# Reading a Nanobody Interface, One Mutant at a Time

The target is the DUF2288 domain-containing protein from Geobacteraceae, and its sequence is MSAIKEELATKIDSTDWLSLRAHLERGGVIIVDPMLDLAEVGAAVANDEVKTVERWLLSGLLSKPSAEQIQAWDAESGKSFLCLIVSPYVLAQEERPVKG
The binder is a nanobody, and its starting sequence is QVQLVESGGGLVQAGGSLRLSCAASGSITSSDSMGWYRQAPGKQRDFLAVIITPDDPEYADSVKGRFTISRDNAKNTAYLQMNSLKVEDTAVYYCAATNREELFTIYWGQGTQVTVSS

Co-folded model of the target and the binder:
């Protein structure tokens, strides 16, 4: 079980918004707040750690994309995310934009 | 189907108190988690409090000591007791709930206005 987080960390990839958008139709995209460790979140989801996930979700640290976010990202050139697939979910964390 | 119905909002003077209620129906049960958020005009929706099942409350730092979340499992109702209210607490307050059988699904209420006057 402790090895799952380390394995998942090797599977984190950078993905553009258009590719991520294709997964929205299946409802499996989860936005992860930048303060969380993406691999740690992936491990909690994979291990069915329901209380931990609920705490993050209701604290606003995990969310499904809002319509307003989707509109903003659709209009943004070059928007990218760090992504980790924990089937059937795609966990996505915004990459820091270049200042300016 | 899930419904969350907030009540108890209104106009209150600074220093006063209000108690918000959120009645849950449908597939939300006493084993599901519930929480409270607020959104002031022009601001992002802010987390305030959550009660993780079975009975594990957690608060945003900005409201610790003034706000208390509680739950009446027999009525499937969550409460937010708000004391020592300030003008900056003025916002629309939203109830939220999860269904533990549909991970990552958040159900939202319609919101109730709280206005704190000086």
């Amino acid at each position: 079980m402790s090895a799952i987080k380390e394995e998942l960390a090797t599977k984190i990839d950078s993905t553009d918004w258009l590719s991520l958008r294709a997964h929205l139709e299946r409802g499996g995209v989860i936005i992860v707040d930048p303060m969380l460790d993406l691999a740690e979140v992936g491990a909690a989801v994979a291990n069915d750690e329901v209380k931990t996930v609920e705490r993050w979700l209701l604290s606003g640290l995990l969310s499904k994309p809002s319509a307003e976010q989707i509109q903003a990202w659709d209009a943004e050139s070059g928007k990218s995310f760090l992504c980790l697939i924990v089937s059937p979910y795609v966990l996505a964390q915004e990459e820091r934009p270049v200042k300016g | 189907q899930v419904q969350l119905v907030e009540s108890g909002g209104g106009l209150v003077q600074a220093g006063g108190s209000l108690r918000l209620s959120c009645a849950a129906s449908g597939s939300i049960t006493s084993s599901d988690s519930m929480g409270w958020y607020r959104q002031a005009p022009g601001k992002q929706r802010d987390f305030l409090a959550v009660i993780i099942t079975p009975d594990d409350p957690e608060y945003a730092d900005s409201v610790k000591g003034r706000f208390t979340i509680s739950r009446d499992n027999a009525k499937n109702t969550a409460y937010l007791q708000m004391n020592s209210l300030k003008v900056e607490d003025t916002a629309v307050y939203y109830c939220a709930a999860t269904n533990r059988e549909e991970l990552f699904t958040i159900y939202w209420g319609q919101g109730t206005q709280v206005t704190v006057s000086s």
Every structure and every verdict on binding below comes from computation; nothing here has been measured at the bench.

## Proline in place of Ser33, with lysine in place of Leu103

Ser33, in the binder's CDR1, hydrogen-bonds to the target's Glu54. Leu103, in CDR3, rests against the target's Val53. This mutant changes both, and the incumbent is the starting design. Would you keep it, cut it, or call it indifferent?

Keep it: binding is predicted to improve, and the mutant becomes the incumbent. Pro33 now packs against Glu54 and Leu58, while Lys103 forms a salt bridge with Asp48 and lies against Tyr89. A positive side chain facing Asp48 probably helps, but the two substitutions arrive together, so neither can claim the gain.

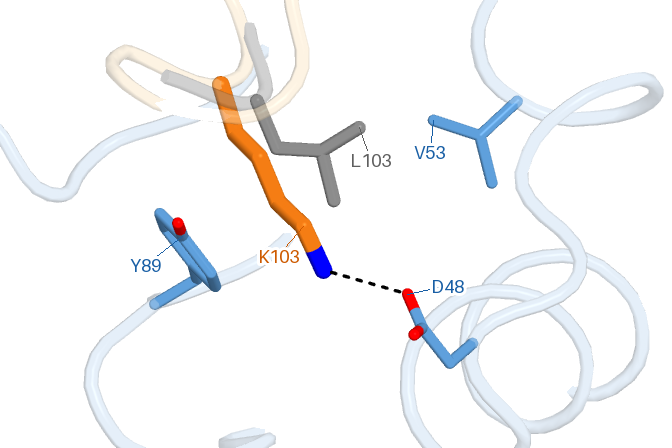
Lysine in place of Leu103, with the old side chain in gray, the new one in orange, and target residues Asp48, Val53 and Tyr89 in blue. The close-ups each come from a single predicted structure, whose polar contacts are dashed; the text counts only contacts that most of the models share.

## Glutamine in place of Asp32, with phenylalanine in place of Ala96

Asp32, in CDR1, sits near the target's Glu54, negative beside negative. Ala96, at the start of CDR3, only grazes Leu58. I'm tempted to drop this mutant from the panel. Would that mean missing a better binder?

No, drop it: predicted binding declines, and the incumbent stays. The model gives no trustworthy placement for either new side chain, so the contacts cannot say why. Removing a like-charge clash sounds helpful on paper, yet the bulky Phe96 comes with it, and the two effects cannot be separated.

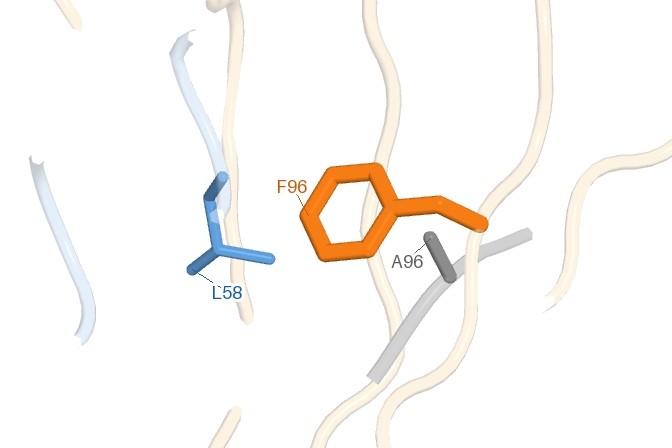
Phenylalanine in place of Ala96, shown with target residue Leu58.

## Methionine in place of Pro57

Pro57 lies in CDR2 and has no steady contact with the target. How would you summarise the consequence of this substitution for binding?

Enhanced binding, by prediction, so Met57 is carried forward. The new side chain has no steady target contact either. The visible change is elsewhere: the binder's Tyr37 gains a hydrogen bond to the backbone of the target's Gly60. Perhaps the substitution acts indirectly, but the contacts don't establish that.

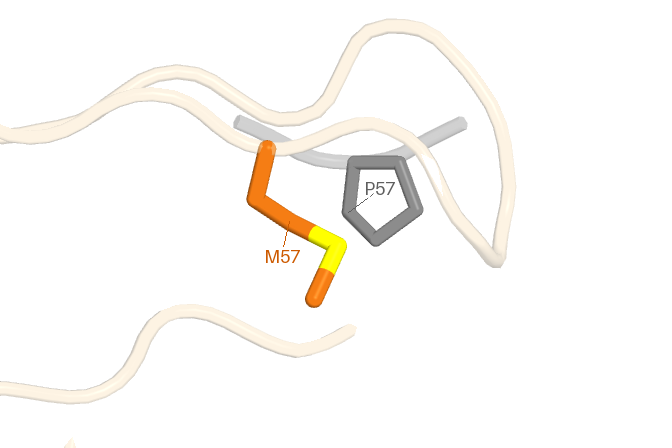
Methionine in place of Pro57, with no target residue close enough to be drawn.

## Arginine in place of Lys103, with isoleucine in place of Phe104

Lys103 holds its salt bridge with the target's Asp48. Its CDR3 neighbour Phe104 packs among Ile30, Val45, Val53 and Tyr89, a largely greasy pocket. Suppose I need a binder at least as good as the incumbent. Does this mutant clear that bar?

No, it is expected to fall far short, and the incumbent stands. Neither new side chain has a reliable modelled position. Arg103 keeps the positive charge, whereas Ile104 gives up an aromatic ring, so the loss of the ring is a reasonable suspect. The pairing leaves that unproven.

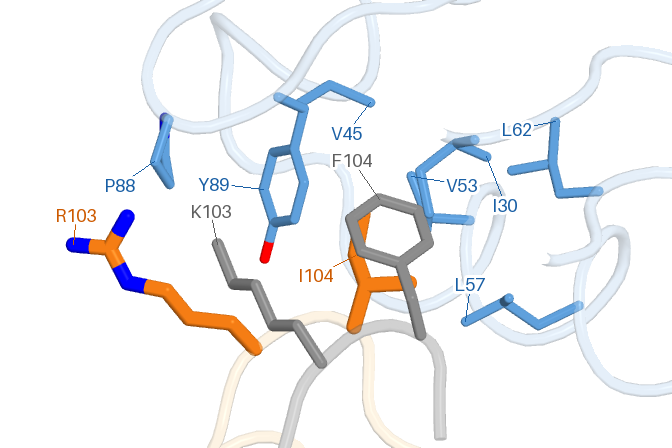
Isoleucine in place of Phe104 and arginine in place of Lys103, shown with target residues Ile30, Val45, Val53, Leu57, Leu62, Pro88 and Tyr89.

## Aspartate in place of Glu58, with glutamate in place of Arg100

Glu58, in CDR2, makes a salt bridge with the target's Arg55. Arg100, in CDR3, has only glancing contact with Val50 and Glu54. What is the effect of this double substitution on binding?

Positive, according to the prediction, and both changes join the incumbent. Asp58 keeps the salt bridge with Arg55 on a shorter side chain. Glu100 packs on Val50 but also sits near Asp48, another negative charge, which should not help in itself. The contacts leave the gain largely unexplained.

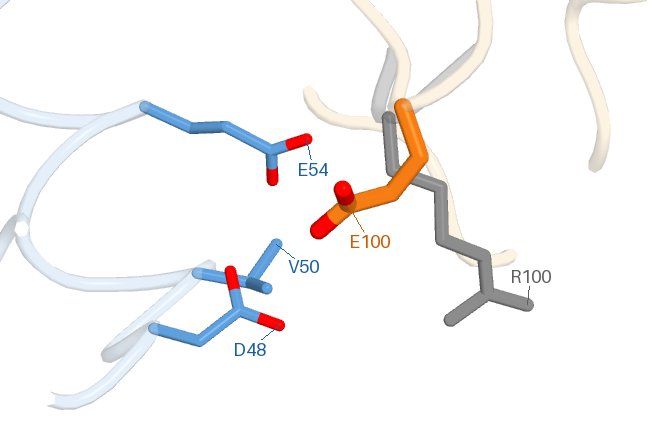
Glutamate in place of Arg100, shown with target residues Asp48, Val50 and Glu54.

## Arginine in place of Thr98

Thr98, in CDR3, is a small residue tucked against the target's Glu54, Leu57 and Leu58. What impact does arginine have on the binding strength of this binder?

Binding strength is predicted to fall sharply, so Thr98 remains. The model cannot place Arg98 with confidence. A long, charged side chain is probably too much for a spot that held a small one beside two leucines, even with Glu54 nearby to offer an opposite charge.

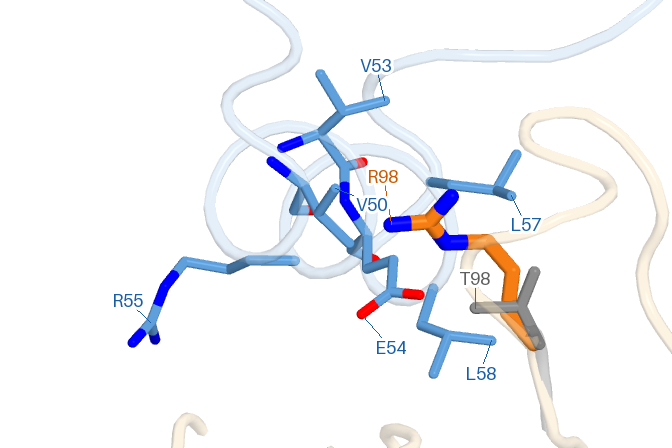
Arginine in place of Thr98, laid onto the incumbent's pose, with target residues Val50, Val53, Glu54, Arg55, Leu57 and Leu58.

## Glycine in place of Asp58

Asp58 forms a salt bridge with the target's Arg55, and glycine has no side chain with which to replace it. What is your call: keep, cut, or indifferent?

Indifferent: predicted binding is about flat, and the incumbent is retained. Gly58 makes no steady contact with the target. The binder's Asp56 also pairs with Arg55, so that neighbour may cover for the missing charge.

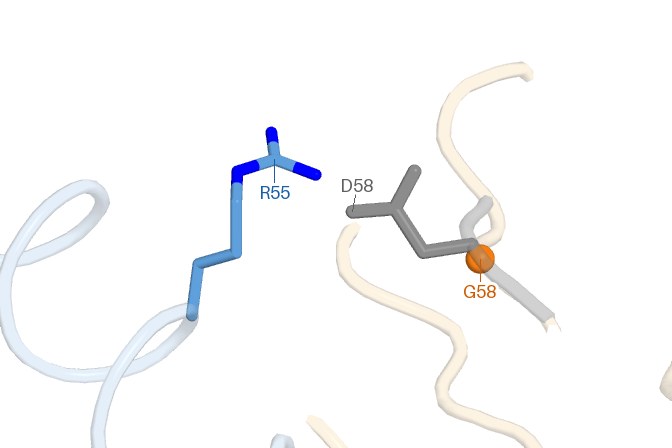
Glycine in place of Asp58, shown with target residue Arg55.

## Valine in place of Phe104

This mutant returns to Phe104 and its pocket of Ile30, Val45, Val53 and Tyr89, now with a single substitution. Valine is also hydrophobic, but smaller and without a ring. If I left it out of the panel, would I miss a better binder?

No, leave it out; predicted binding is far weaker, and Phe104 stays. Val104 still touches Ile30 and Tyr89 but loses Val45 and Val53. Being hydrophobic is apparently not enough here: the side chain probably also needs the size to fill the pocket.

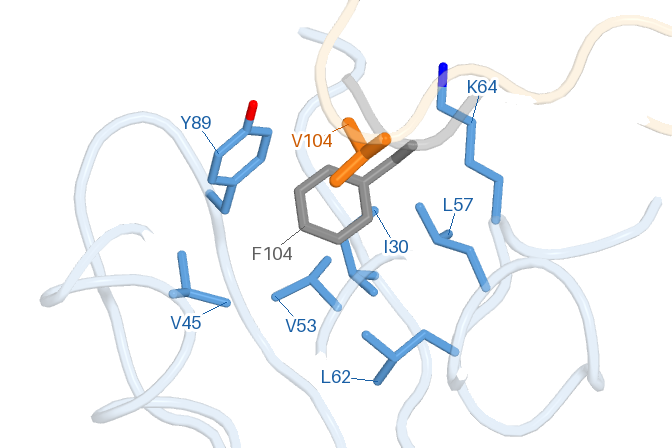
Valine in place of Phe104, shown with target residues Ile30, Val45, Val53, Leu57, Leu62, Lys64 and Tyr89.

## Aspartate in place of Pro33, with glutamate in place of Asp58

Pro33 packs on the target's Glu54 and Leu58, and Asp58 pairs with Arg55. The mutant puts an acid at position 33 and restores the longer acid at 58. How would you summarise the result for binding?

Much reduced binding, by prediction; the incumbent holds. Glu58 keeps the salt bridge with Arg55. Asp33 finds a new one with Lys51, but it also brings its negative charge close to Glu54, a likely cost. Ile106 loses its packing on Leu58 as well. Which substitution does the damage is not resolved.

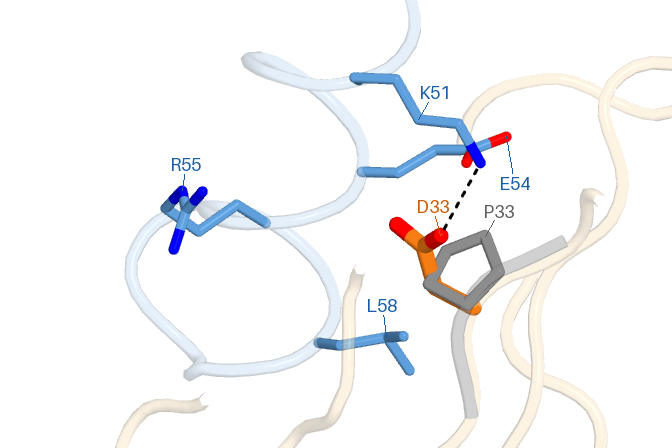
Aspartate in place of Pro33, shown with target residues Lys51, Glu54, Arg55 and Leu58.

## Glutamate in place of Asp56, with proline in place of Asp58

Both aspartates sit in CDR2, and both form salt bridges with the target's Arg55. One becomes a longer acid, the other a rigid, uncharged proline. Does this mutant at least match the incumbent?

No, the prediction puts it far below, and nothing is carried forward. Glu56 keeps a salt bridge with Arg55, while Pro58 has no steady contact. Glycine at 58 lost the same contact at little predicted cost, so the missing salt bridge alone is a poor explanation. The contacts don't supply a better one.

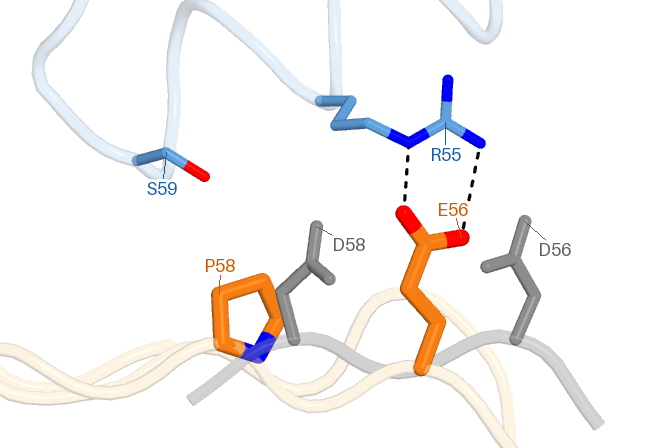
Glutamate in place of Asp56 and proline in place of Asp58, shown with target residues Arg55 and Ser59.

## Isoleucine in place of Thr98, with valine in place of Thr105

Thr98 packs on the target's Glu54, Leu57 and Leu58; Thr105, also in CDR3, only brushes Leu57 and Lys64. Both substitutions swap a hydroxyl-bearing side chain for a purely greasy one. What happens to binding?

Negative, and strongly so in the prediction; both threonines stay. Ile98 touches the same three residues as Thr98 did, and Glu100 even gains a salt bridge with Lys51. Ile106, however, loses its packing on Leu58. Nothing in these contacts accounts for so large a drop, a reminder that a contact list is not a verdict.

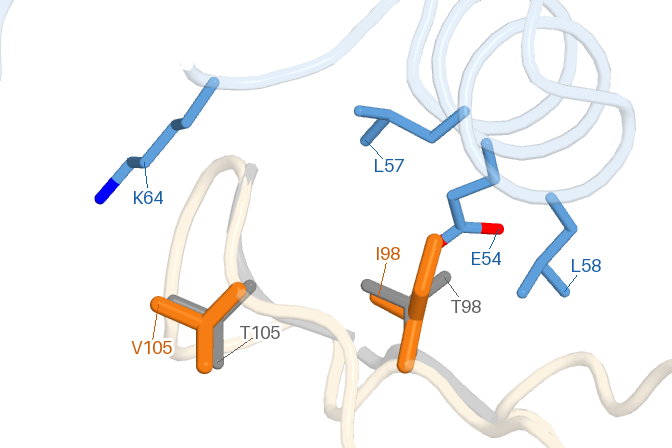
Isoleucine in place of Thr98 and valine in place of Thr105, shown with target residues Glu54, Leu57, Leu58 and Lys64.

## Tyrosine in place of Phe104

Phe104 still packs on the target's Ile30, Val45, Val53 and Tyr89. Tyrosine keeps the aromatic ring and adds a hydroxyl. What does that do to binding strength?

Binding strength is predicted to decrease, and the incumbent is unchanged. Tyr104 keeps Ile30, Val53 and Tyr89 but loses Val45. The added polar group is probably unwelcome in such greasy surroundings.

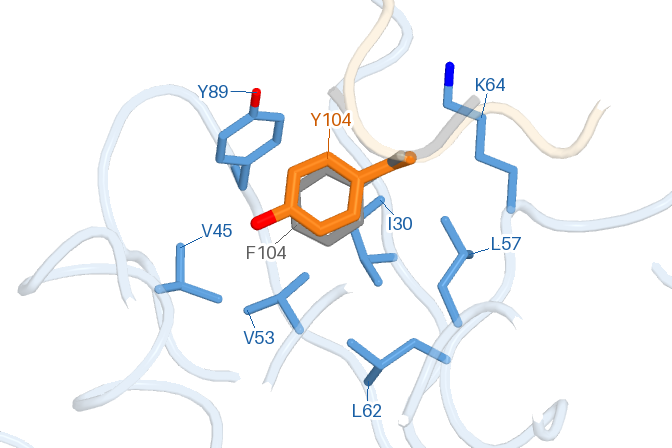
Tyrosine in place of Phe104, shown with target residues Ile30, Val45, Val53, Leu57, Leu62, Lys64 and Tyr89.

## Lysine in place of Glu100

Glu100 packs on the target's Val50, with its negative charge near that of Asp48. Lysine reverses the charge. Keep, cut, or indifferent?

Indifferent; binding is predicted to be much the same, and Glu100 stays. Lys100 still packs on Val50 but forms no salt bridge with Asp48. Charge at this position seems to matter little.

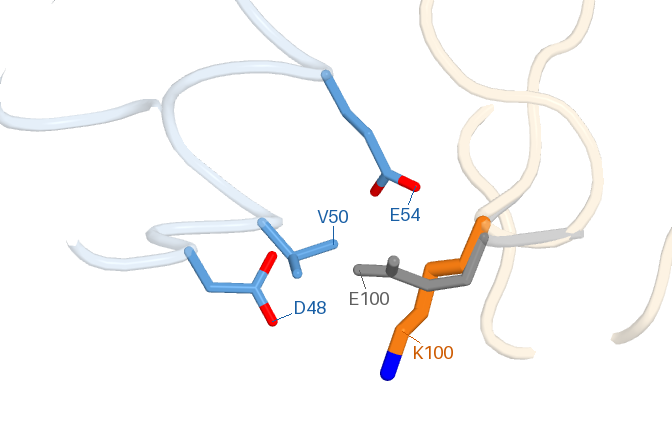
Lysine in place of Glu100, shown with target residues Asp48, Val50 and Glu54.

## Isoleucine in place of Ala96

Ala96 still only grazes the target's Leu58. Isoleucine offers a larger, branched, greasy side chain. Would striking this mutant from the panel cost us a better binder?

Yes, it would: binding is predicted to improve, and Ile96 enters the incumbent. It packs properly on Leu58, a natural match of greasy with greasy, and that is the likely source of the gain. Tyr37 gives up its own packing on Leu58, while Ile52 gains contact with Lys51.

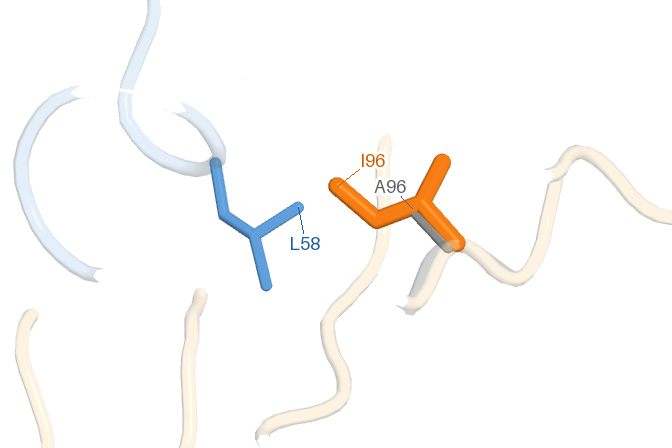
Isoleucine in place of Ala96, shown with target residue Leu58.

## Aspartate in place of Lys103

Lys103 makes the salt bridge with the target's Asp48. Here an acid takes its place. What is the consequence for binding?

Reduced binding, the prediction says, so Lys103 stays. Asp103 hydrogen-bonds to Tyr89 and packs on it, but the salt bridge is gone. A negative side chain cannot pair with Asp48 as lysine does, which probably explains the decline.

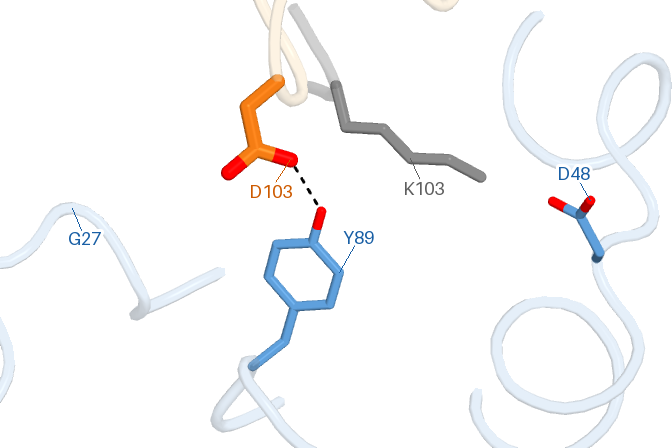
Aspartate in place of Lys103, shown with target residues Gly27, Asp48 and Tyr89.

## Isoleucine in place of Gly35, with tryptophan in place of Thr98

Gly35, in CDR1, has no steady target contact; Thr98 keeps its place against Glu54, Leu57 and Leu58. Both become much larger. Is the mutant at least as good as the incumbent?

No, it is predicted to be far worse, and the incumbent remains. Neither new side chain has a dependable modelled position. Excess bulk is a plausible cause, though the pair cannot show at which position.

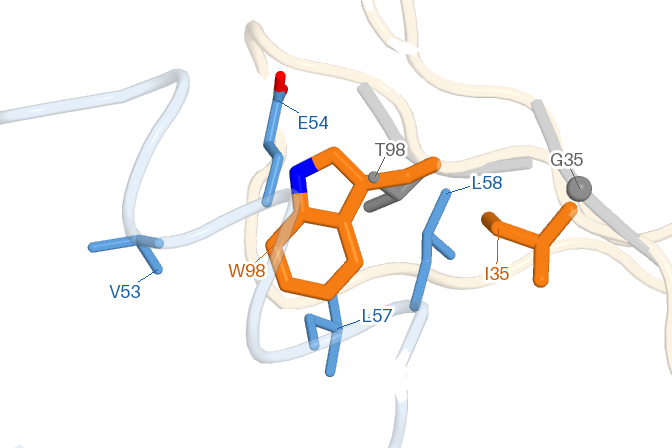
Tryptophan in place of Thr98 and isoleucine in place of Gly35, laid onto the incumbent's pose, with target residues Val53, Glu54, Leu57 and Leu58.

## Serine in place of Asp56

Asp56 forms a salt bridge with the target's Arg55. Serine is smaller and uncharged. What verdict describes the effect on binding?

Neutral, as far as the prediction can tell, and Asp56 is retained. Ser56 swaps the salt bridge for a hydrogen bond to Arg55. With Asp58 still paired to that arginine, the lost charge may be covered.

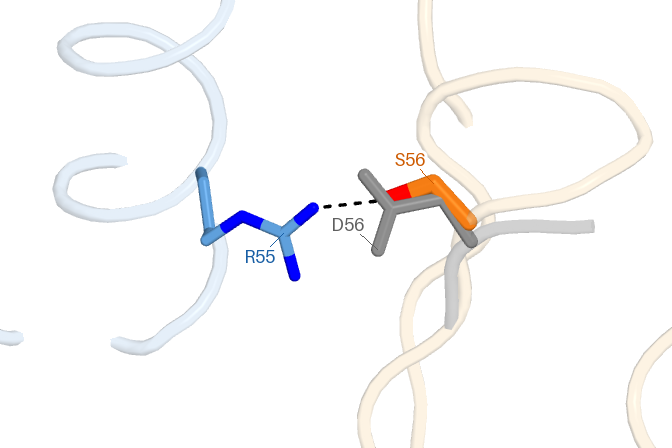
Serine in place of Asp56, shown with target residue Arg55.

## Serine in place of Asp58, with phenylalanine in place of Glu100

Asp58 packs on the target's Arg55 and forms a salt bridge with it; Glu100 packs on Val50. How does changing both affect binding strength?

Binding strength is predicted to drop sharply, and neither change is kept. Ser58 hardly reaches Arg55, while Phe100 still packs on Val50. Losing the salt bridge at 58 was tolerated with glycine, so it is unlikely to be the whole story, and the contacts don't reveal the rest.

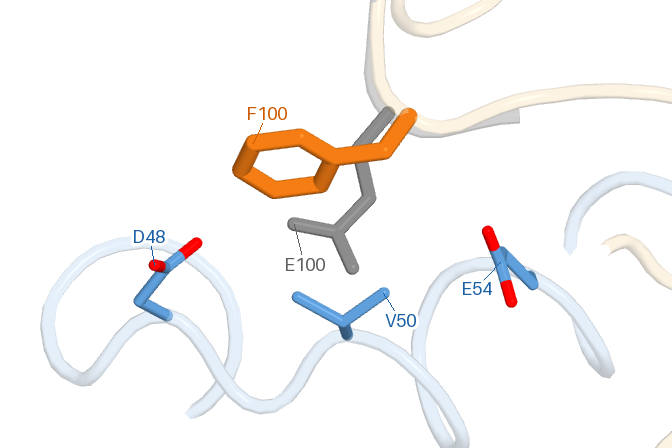
Phenylalanine in place of Glu100, shown with target residues Asp48, Val50 and Glu54.

## The design left standing

The overall best is the incumbent set by isoleucine at position 96. It carries Pro33, Met57, Asp58, Ile96, Glu100 and Lys103, and it is predicted to bind far better than the starting design. Its sequence is QVQLVESGGGLVQAGGSLRLSCAASGSITSSDPMGWYRQAPGKQRDFLAVIITPDDMDYADSVKGRFTISRDNAKNTAYLQMNSLKVEDTAVYYCIATNEEEKFTIYWGQGTQVTVSS

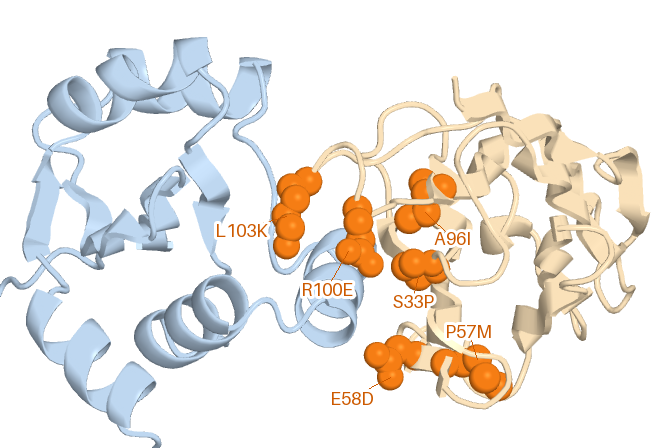
The whole final complex, with the target in pale blue, the binder in pale orange, and the side chains that differ from the start as orange spheres.

## What this target wants from a binder

The predictions favor a greasy core with charges matched around it. The clearest demand is at binder position 104, which faces the target's Ile30, Val53 and Tyr89: phenylalanine is preferred, valine is too small, and tyrosine adds an unhelpful polar group. At 96, isoleucine suits Leu58 better than alanine; phenylalanine did poorly there, but only alongside another change.

Position 98 favors the small threonine beside Glu54, Leu57 and Leu58. Arginine alone is strongly disfavored, and isoleucine and tryptophan also failed, though each in company. At 103, lysine opposite Asp48 is favored over aspartate; arginine was tried only together with the loss of Phe104, so it remains open.

Arg55 draws acids at 56 and 58, but either can be replaced singly, by serine at 56 or glycine at 58, with little predicted cost. Losing both at once is untested. Position 100 tolerates either charge, while phenylalanine there is clouded by its partner. Proline at 33 and methionine at 57 belong to the best design, but the first arrived with Lys103 and the second has no contact to explain it.

What to avoid, then, is shrinking or adding polarity to the side chain at 104, placing a long charged one at 98, and setting an acid against Asp48 at 103. Above all, a new contact is not proof of a better binder: several mutants gained or kept good-looking contacts and were still predicted to bind worse.